# Point mutations in a minibinder against YdgT

The target is the transcription modulator YdgT from Atlantibacter.

Target sequence: MTVQDYLFKFRKINSLESLEKLFDHLNYSLDESEEIINMYRAADHRRAELVSGGRLFDLGQVPKTVWRFVQ

Starting binder sequence: SRRIRRKTEELSALARRDLNGFAEEIKSIIASVKNPAKREYLEMKLDNILDSGEAARSGKPEDIRDLKTALQRFVKVAQ

Predicted structure:
């Protein structure tokens, strides 16, 4: 699955709490390196959307100022 | 999760007590990660983690919370 594919999965989730639960499950269950990094990048992107009041950004379009609020 | 929480608290306390030791421990943990994709991801986060460690030395609750949140994710990925 690509970064975009994981982002579509994460966009079904509208709270950081629920997102972190899905992240923890996927982090435990995924073994393939490319899958893991794609999932991680999508999770960071969705975290950025959620801390921006749920605003959606295309991949690569999250403003730098938003990234300061993503842990 | 108890192991993750304990390690998070240890690293947070280290950042408060000894920022240089914190930096070396974070780098050491990253170097020990066997999965190359996980190691690369953590290397990209290194500067942000170290900045969060320095910021938490202010003692402000929000800065300490932000550090612990970042460390919890760091520990989860590194295991």
């Amino acid at each position: 699955m690509t970064v975009q594919d994981y982002l579509f999965k994460f966009r079904k989730i509208n709270s950081l709490e629920s997102l972190e639960k899905l992240f923890d499950h996927l982090n435990y269950s995924l073994d393939e390196s490319e899958e893991i990094i794609n999932m991680y990048r999508a999770a960071d992107h969705r975290r950025a959307e959620l801390v921006s009041g749920g605003r959606l950004f295309d991949l690569g379009q999250v403003p730098k100022t938003v990234w300061r609020f993503v842990q | 999760s108890r192991r993750i929480r304990r390690k998070t608290e240890e690293l947070s306390a280290l950042a408060r007590r000894d920022l240089n030791g914190f930096a070396e421990e974070i780098k050491s943990i990253i170097a020990s990660v066997k999965n190359p994709a996980k190691r690369e991801y953590l290397e990209m986060k290194l500067d942000n983690i170290l900045d969060s460690g320095e910021a938490a030395r202010s003692g402000k609750p929000e800065d300490i919370r932000d550090l612990k949140t970042a460390l919890q994710r760091f520990v989860k990925v590194a295991q």

All structures and binding changes described here are computational predictions rather than experimental observations.

## D51F

The starting design serves as the first baseline. Its D51, in helix 3, makes no stable contact with the target and is replaced by phenylalanine. The mutation has essentially no predicted consequence for complex formation, and is not kept. F51 also finds no lasting partner, which probably explains why so large a chemical change matters so little.

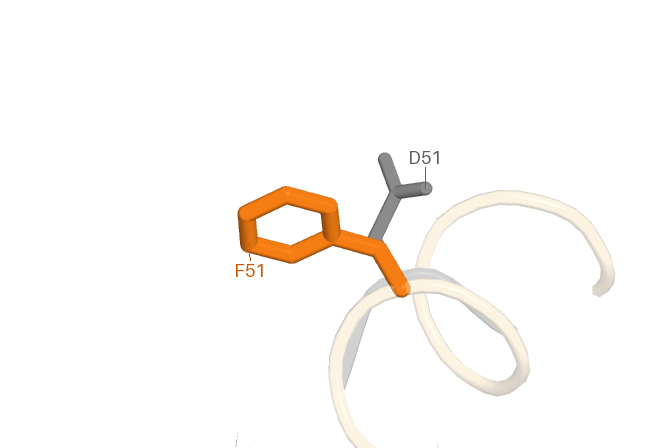
D51F, with the old side chain in gray and the new in orange; target residues, blue in close-ups, are too distant to appear here. These views use one predicted model apiece and draw its polar contacts as dashes; some don't hold up in repeat predictions, and the text doesn't count them.

## Y41V

Valine replaces the binder's Y41, a helix 3 residue that rests against target I37, Y40 and D44 and hydrogen bonds to D44. The mutant is predicted to underperform the baseline by a wide margin. It cannot be placed on the target with confidence, plausibly because valine supplies neither the broad ring nor the hydroxyl of tyrosine.

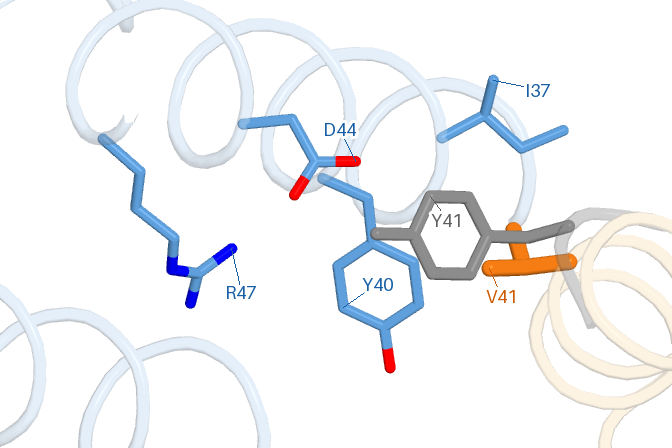
Y41V beside target I37, Y40, D44 and R47.

## Y41N

The same tyrosine, with its packing and its hydrogen bond to target D44, now becomes asparagine. This mutant should, by prediction, bind less tightly than the baseline. No reliable binding mode emerges, suggesting that a short polar side chain cannot stand in for the aromatic one.

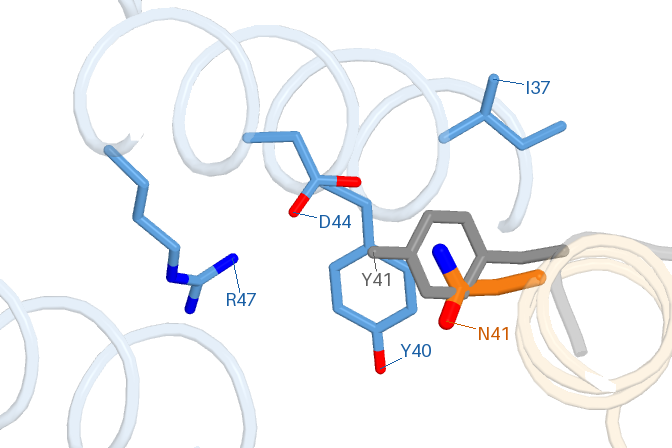
Y41N with target I37, Y40, D44 and R47.

## R3E

This mutation reverses the charge of R3, which lies in binder helix 1 and has no persistent target contact. In the model, the mutant behaves as a binder about equivalent to the baseline, which is retained. E3 is just as uninvolved, so the charge here seems to matter little.

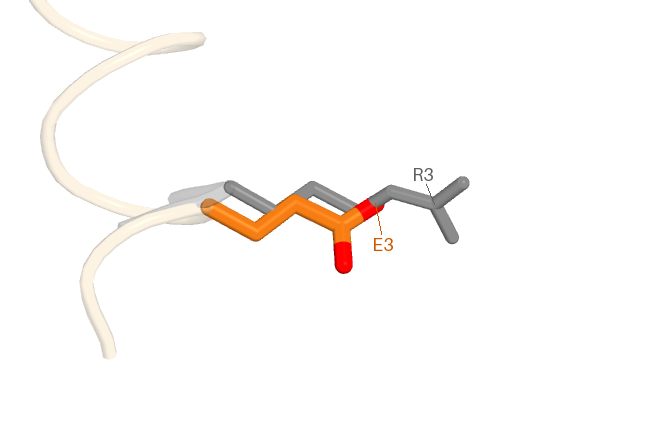
R3E, with no target residue near enough to be drawn.

## Y41A

Alanine trims binder Y41 to a methyl group, removing the side chain that meets target I37, Y40 and D44. With Y41A, the binder is expected to bind less tightly. Its position on the target becomes uncertain. The penalty is smaller than with valine, perhaps because alanine suits a helix better than a β-branched residue does.

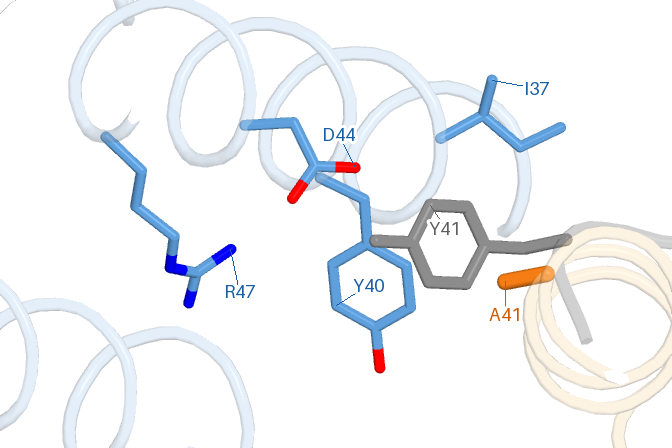
Y41A facing target I37, Y40, D44 and R47.

## K76E

Glutamate replaces K76 of binder helix 4, which lies against target D24, forms a salt bridge with it and makes a backbone hydrogen bond to target N27. If K76E is introduced, predicted binding weakens sharply. The mutant has no dependable placement, and the likely cause is that attraction to D24 turns into repulsion between carboxylates.

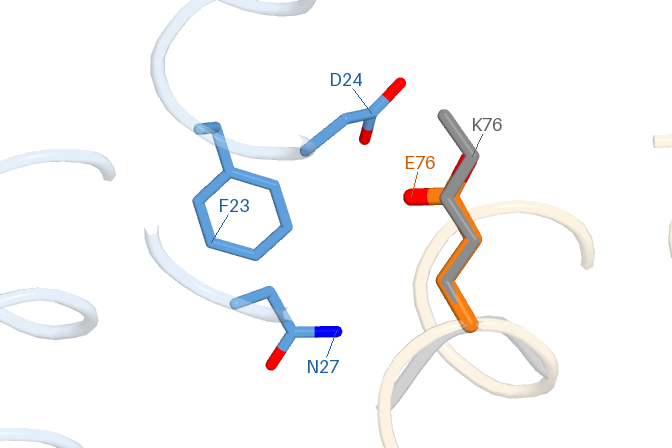
K76E, with the mutant laid onto the earlier design's pose, near target F23, D24 and N27.

## S52N

S52, in binder helix 3, has no regular partner on the target and is changed to asparagine. The computed consequence for complex formation is a gain. N52 hydrogen bonds to Q71, the last residue of the target sequence, apparently because its amide spans a gap that the shorter serine cannot. This mutant becomes the baseline.

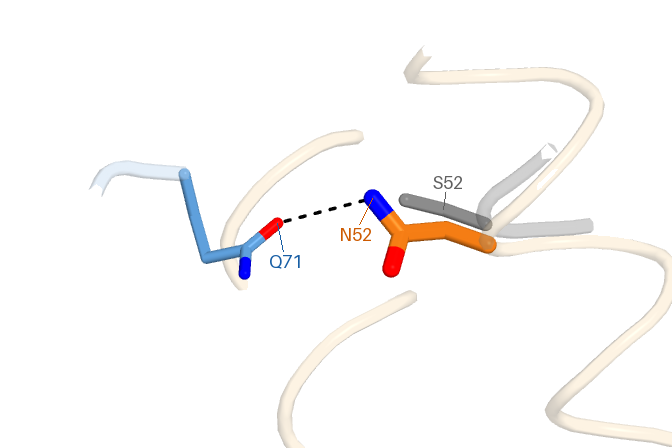
S52N next to target Q71.

## R73D

Aspartate replaces R73 in binder helix 4. The arginine forms a salt bridge with target E20, hydrogen bonds to the backbone of target Q71 and lies against target R47 despite their like charges. The binder bearing R73D is predicted to fall far short of the baseline. No trustworthy arrangement of the complex results. Although an acid might seem a better neighbour for R47, the bonds to E20 and Q71 probably matter more.

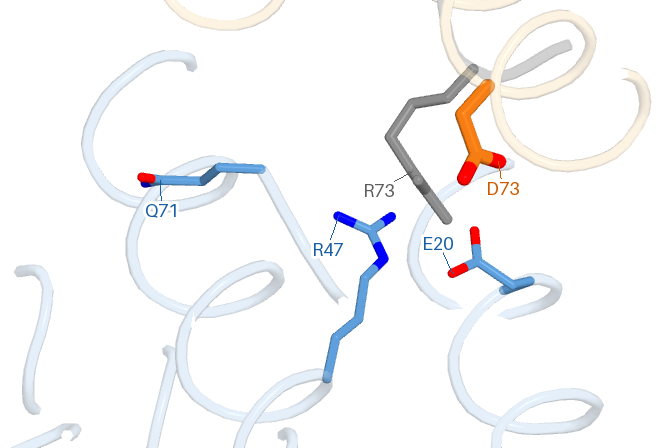
R73D among target E20, R47 and Q71.

## R73E

Binder R73, the partner of target E20, R47 and Q71, is next changed to glutamate, one methylene longer than aspartate. According to the model, this mutant should bind much less tightly than the baseline. Its placement is again unresolved, and the failure of both acids suggests that extra reach cannot compensate for a negative charge near E20.

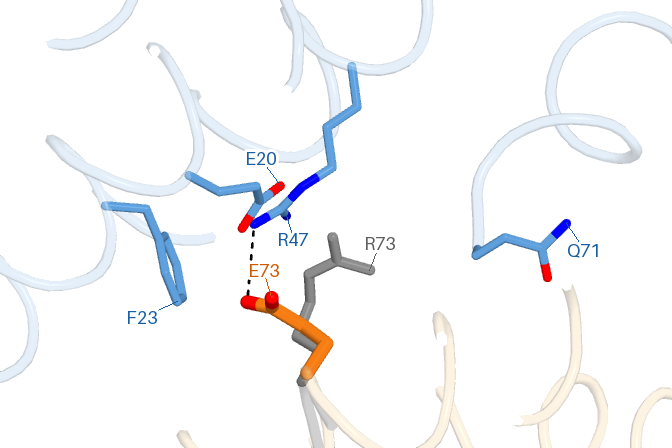
R73E with target E20, F23, R47 and Q71.

## D51F revisited

Phenylalanine again replaces binder D51, which now neighbours N52 but still lacks a stable target contact. The mutant is modelled as a binder on a par with the baseline and is set aside. F51 remains unengaged; consecutive helical residues point about 100° apart, so it probably faces away from its neighbour's partner.

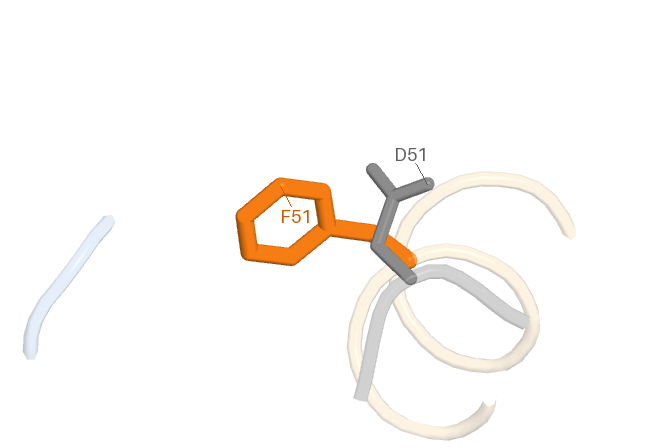
D51F, with no target residue within drawing distance.

## N52R

Arginine takes the place of binder N52, the hydrogen bond partner of target Q71. With N52R, the binder is expected to hold the target less tightly. R52 only grazes Q71, and the hydrogen bond is gone. Taken with serine, this suggests that the site needs a polar group at a particular distance, which arginine may overshoot.

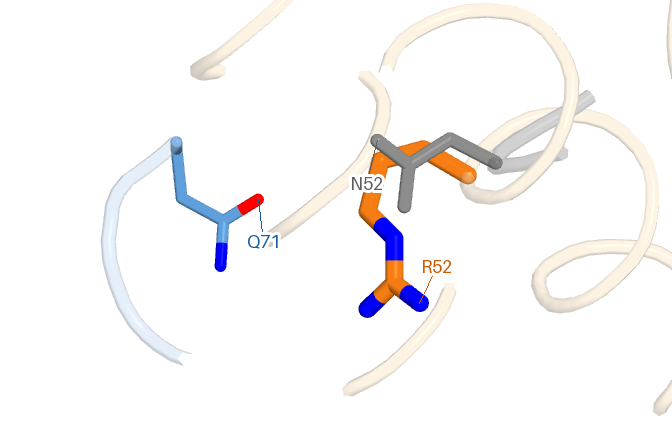
N52R beside target Q71.

## Y41A revisited

In the baseline carrying N52, binder Y41 still contacts target I37, Y40 and D44, and is again cut back to alanine. If this mutation is made, binding is predicted to weaken. A41 touches target Y40, and binder A37 picks up target I37, but these small side chains seem unable to replace the ring and its hydrogen bond to D44.

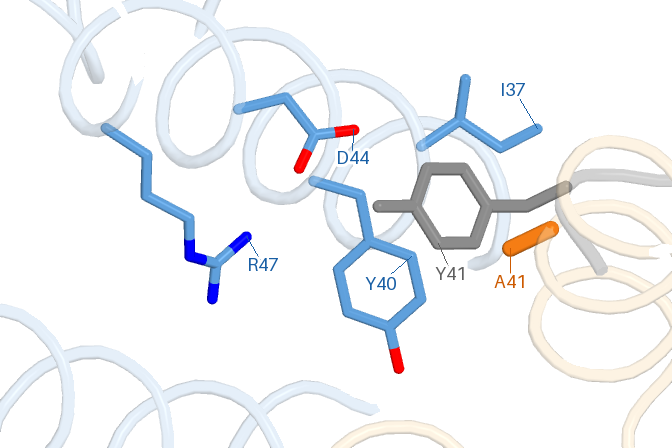
Y41A shown with target I37, Y40, D44 and R47.

## A37N

A37, near the start of binder helix 3, sits against target S33 and is mutated to asparagine. The predicted effect on complex formation is a large gain. N37 nestles against target E34 and I37, and other binder residues join in: K38 forms a salt bridge with target D31, E40 meets target I37, and M44 meets target R41. The benefit may therefore come from better seating of the whole helix as well as from the larger side chain. The design with S52N and A37N becomes the baseline.

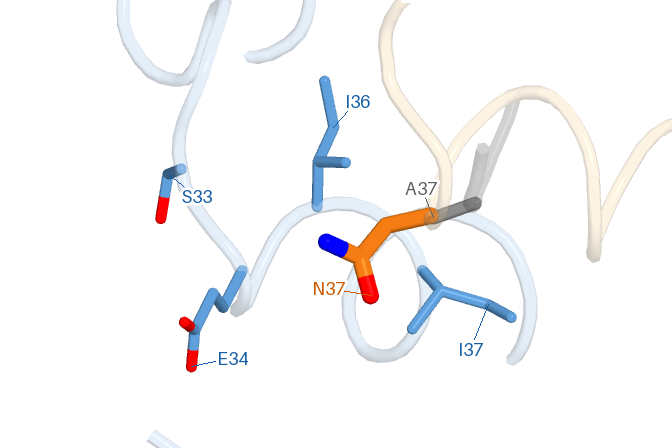
A37N with target S33, E34, I36 and I37.

## R73E revisited

Glutamate replaces binder R73 in the new baseline, where the arginine touches target F23 in addition to E20, R47 and the Q71 backbone. The binder bearing R73E greatly underperforms the baseline in the prediction. E73 merely brushes target F23 and Y40, and binder K76 loses its backbone hydrogen bond to target N27. Better contacts along helix 3 apparently cannot offset this charge reversal in helix 4.

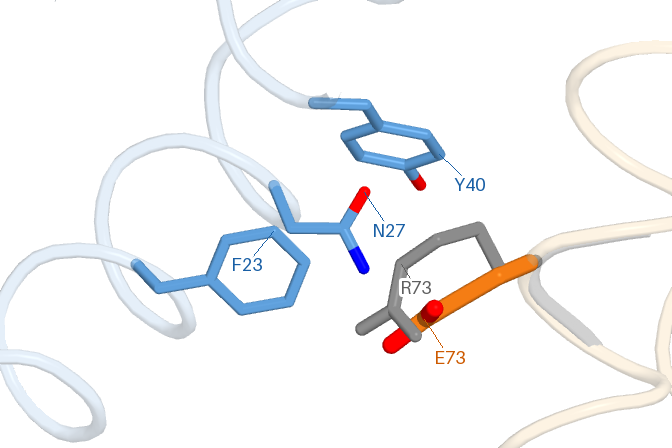
R73E, with the old binder laid onto the new pose, near target F23, N27 and Y40.

## V77Q

V77 of binder helix 4, which leans on target Y40, becomes glutamine. The computed expectation is that this mutant should bind less tightly than the baseline. Q77 reaches target F23 as well as Y40, but binder N37 loses target E34, and binder E40 loses its packing with target I37 and its salt bridge with target R41. Fitting a longer, polar side chain between aromatic residues may thus disturb helix 3.

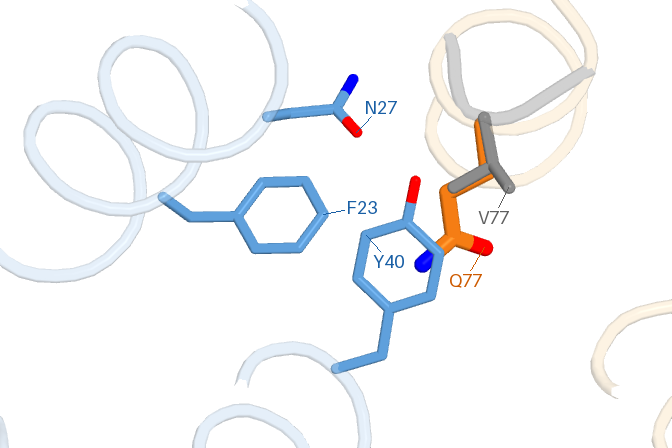
V77Q near target F23, N27 and Y40.

## Y41V revisited

Valine again replaces binder Y41, whose contacts with target I37, Y40 and D44 persist in this baseline. In the model, the mutant behaves as a severely compromised binder. It shifts on the target: V41 lies against target R41, binder N37 makes a backbone hydrogen bond to that arginine, and binder K38 and M44 meet target I37 and W67, respectively. Meanwhile N37 leaves target E34 and I37, and K38 loses its salt bridge with target D31. The tyrosine appears to hold helix 3 in register.

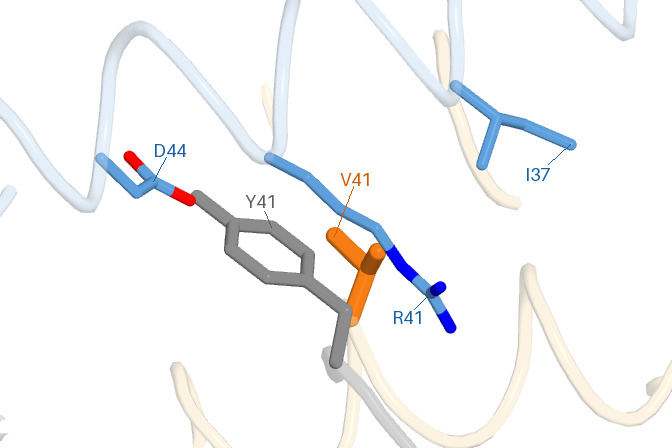
Y41V, with the old binder laid onto the new pose, beside target I37, R41 and D44.

## N35D

Aspartate replaces N35, which lies in the binder loop before helix 3 and only skims target E32 and S33 in this baseline. With N35D, the binder is expected to bind far less tightly. D35 hydrogen bonds to S33, but binder N37 parts from target E34 and I37, and the salt bridge between binder K38 and target D31 disappears. As the side chain hardly changes shape, repulsion from the target's acidic D31, E32 and E34 is the likely cause.

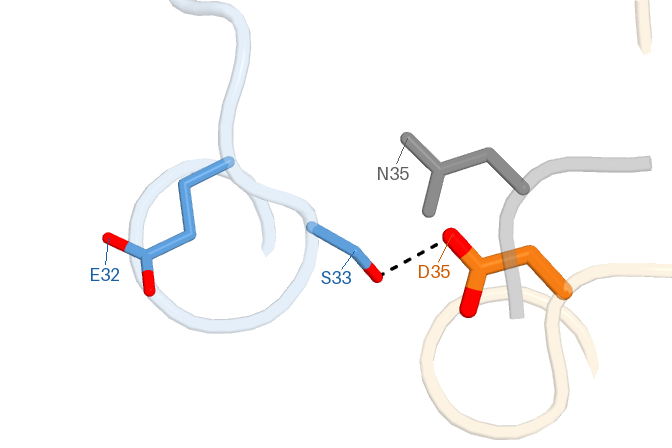
N35D beside target E32 and S33.

## The resulting design

The best design overall carries A37N and S52N. It is predicted to bind far better than the starting design, and its interface is modelled with confidence.

Final binder sequence: SRRIRRKTEELSALARRDLNGFAEEIKSIIASVKNPNKREYLEMKLDNILDNGEAARSGKPEDIRDLKTALQRFVKVAQ

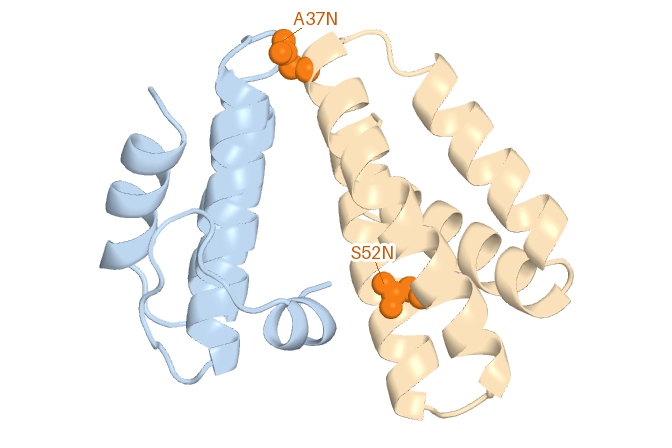
The final complex, with the target in pale blue, the binder in pale orange and the side chains that differ from the start as orange spheres.

## What YdgT asks of a binder

The predictions favor an interface carried by binder helices 3 and 4, with basic side chains facing the target's acids: binder K38, K45, R73 and K76 pair with target D31, D44, E20 and D24, respectively. Of these binder positions, only 73 and 76 are tested by mutation. Among the residues tried, the binder does best with tyrosine at 41, covering target I37 and Y40 and bonding to D44, and with a compact, nonpolar valine at 77 against target Y40. Asparagine is favored at 37, against target E34 and I37, and at 52, within hydrogen bonding reach of target Q71. The changes tried at binder positions 3 and 51 make little difference.

The predictions disfavor acids at binder positions 35, 73 and 76, small replacements for Y41 (valine above all), arginine at 52 and glutamine at 77. They also caution against a new local contact that comes at the expense of how helix 3 sits on the target.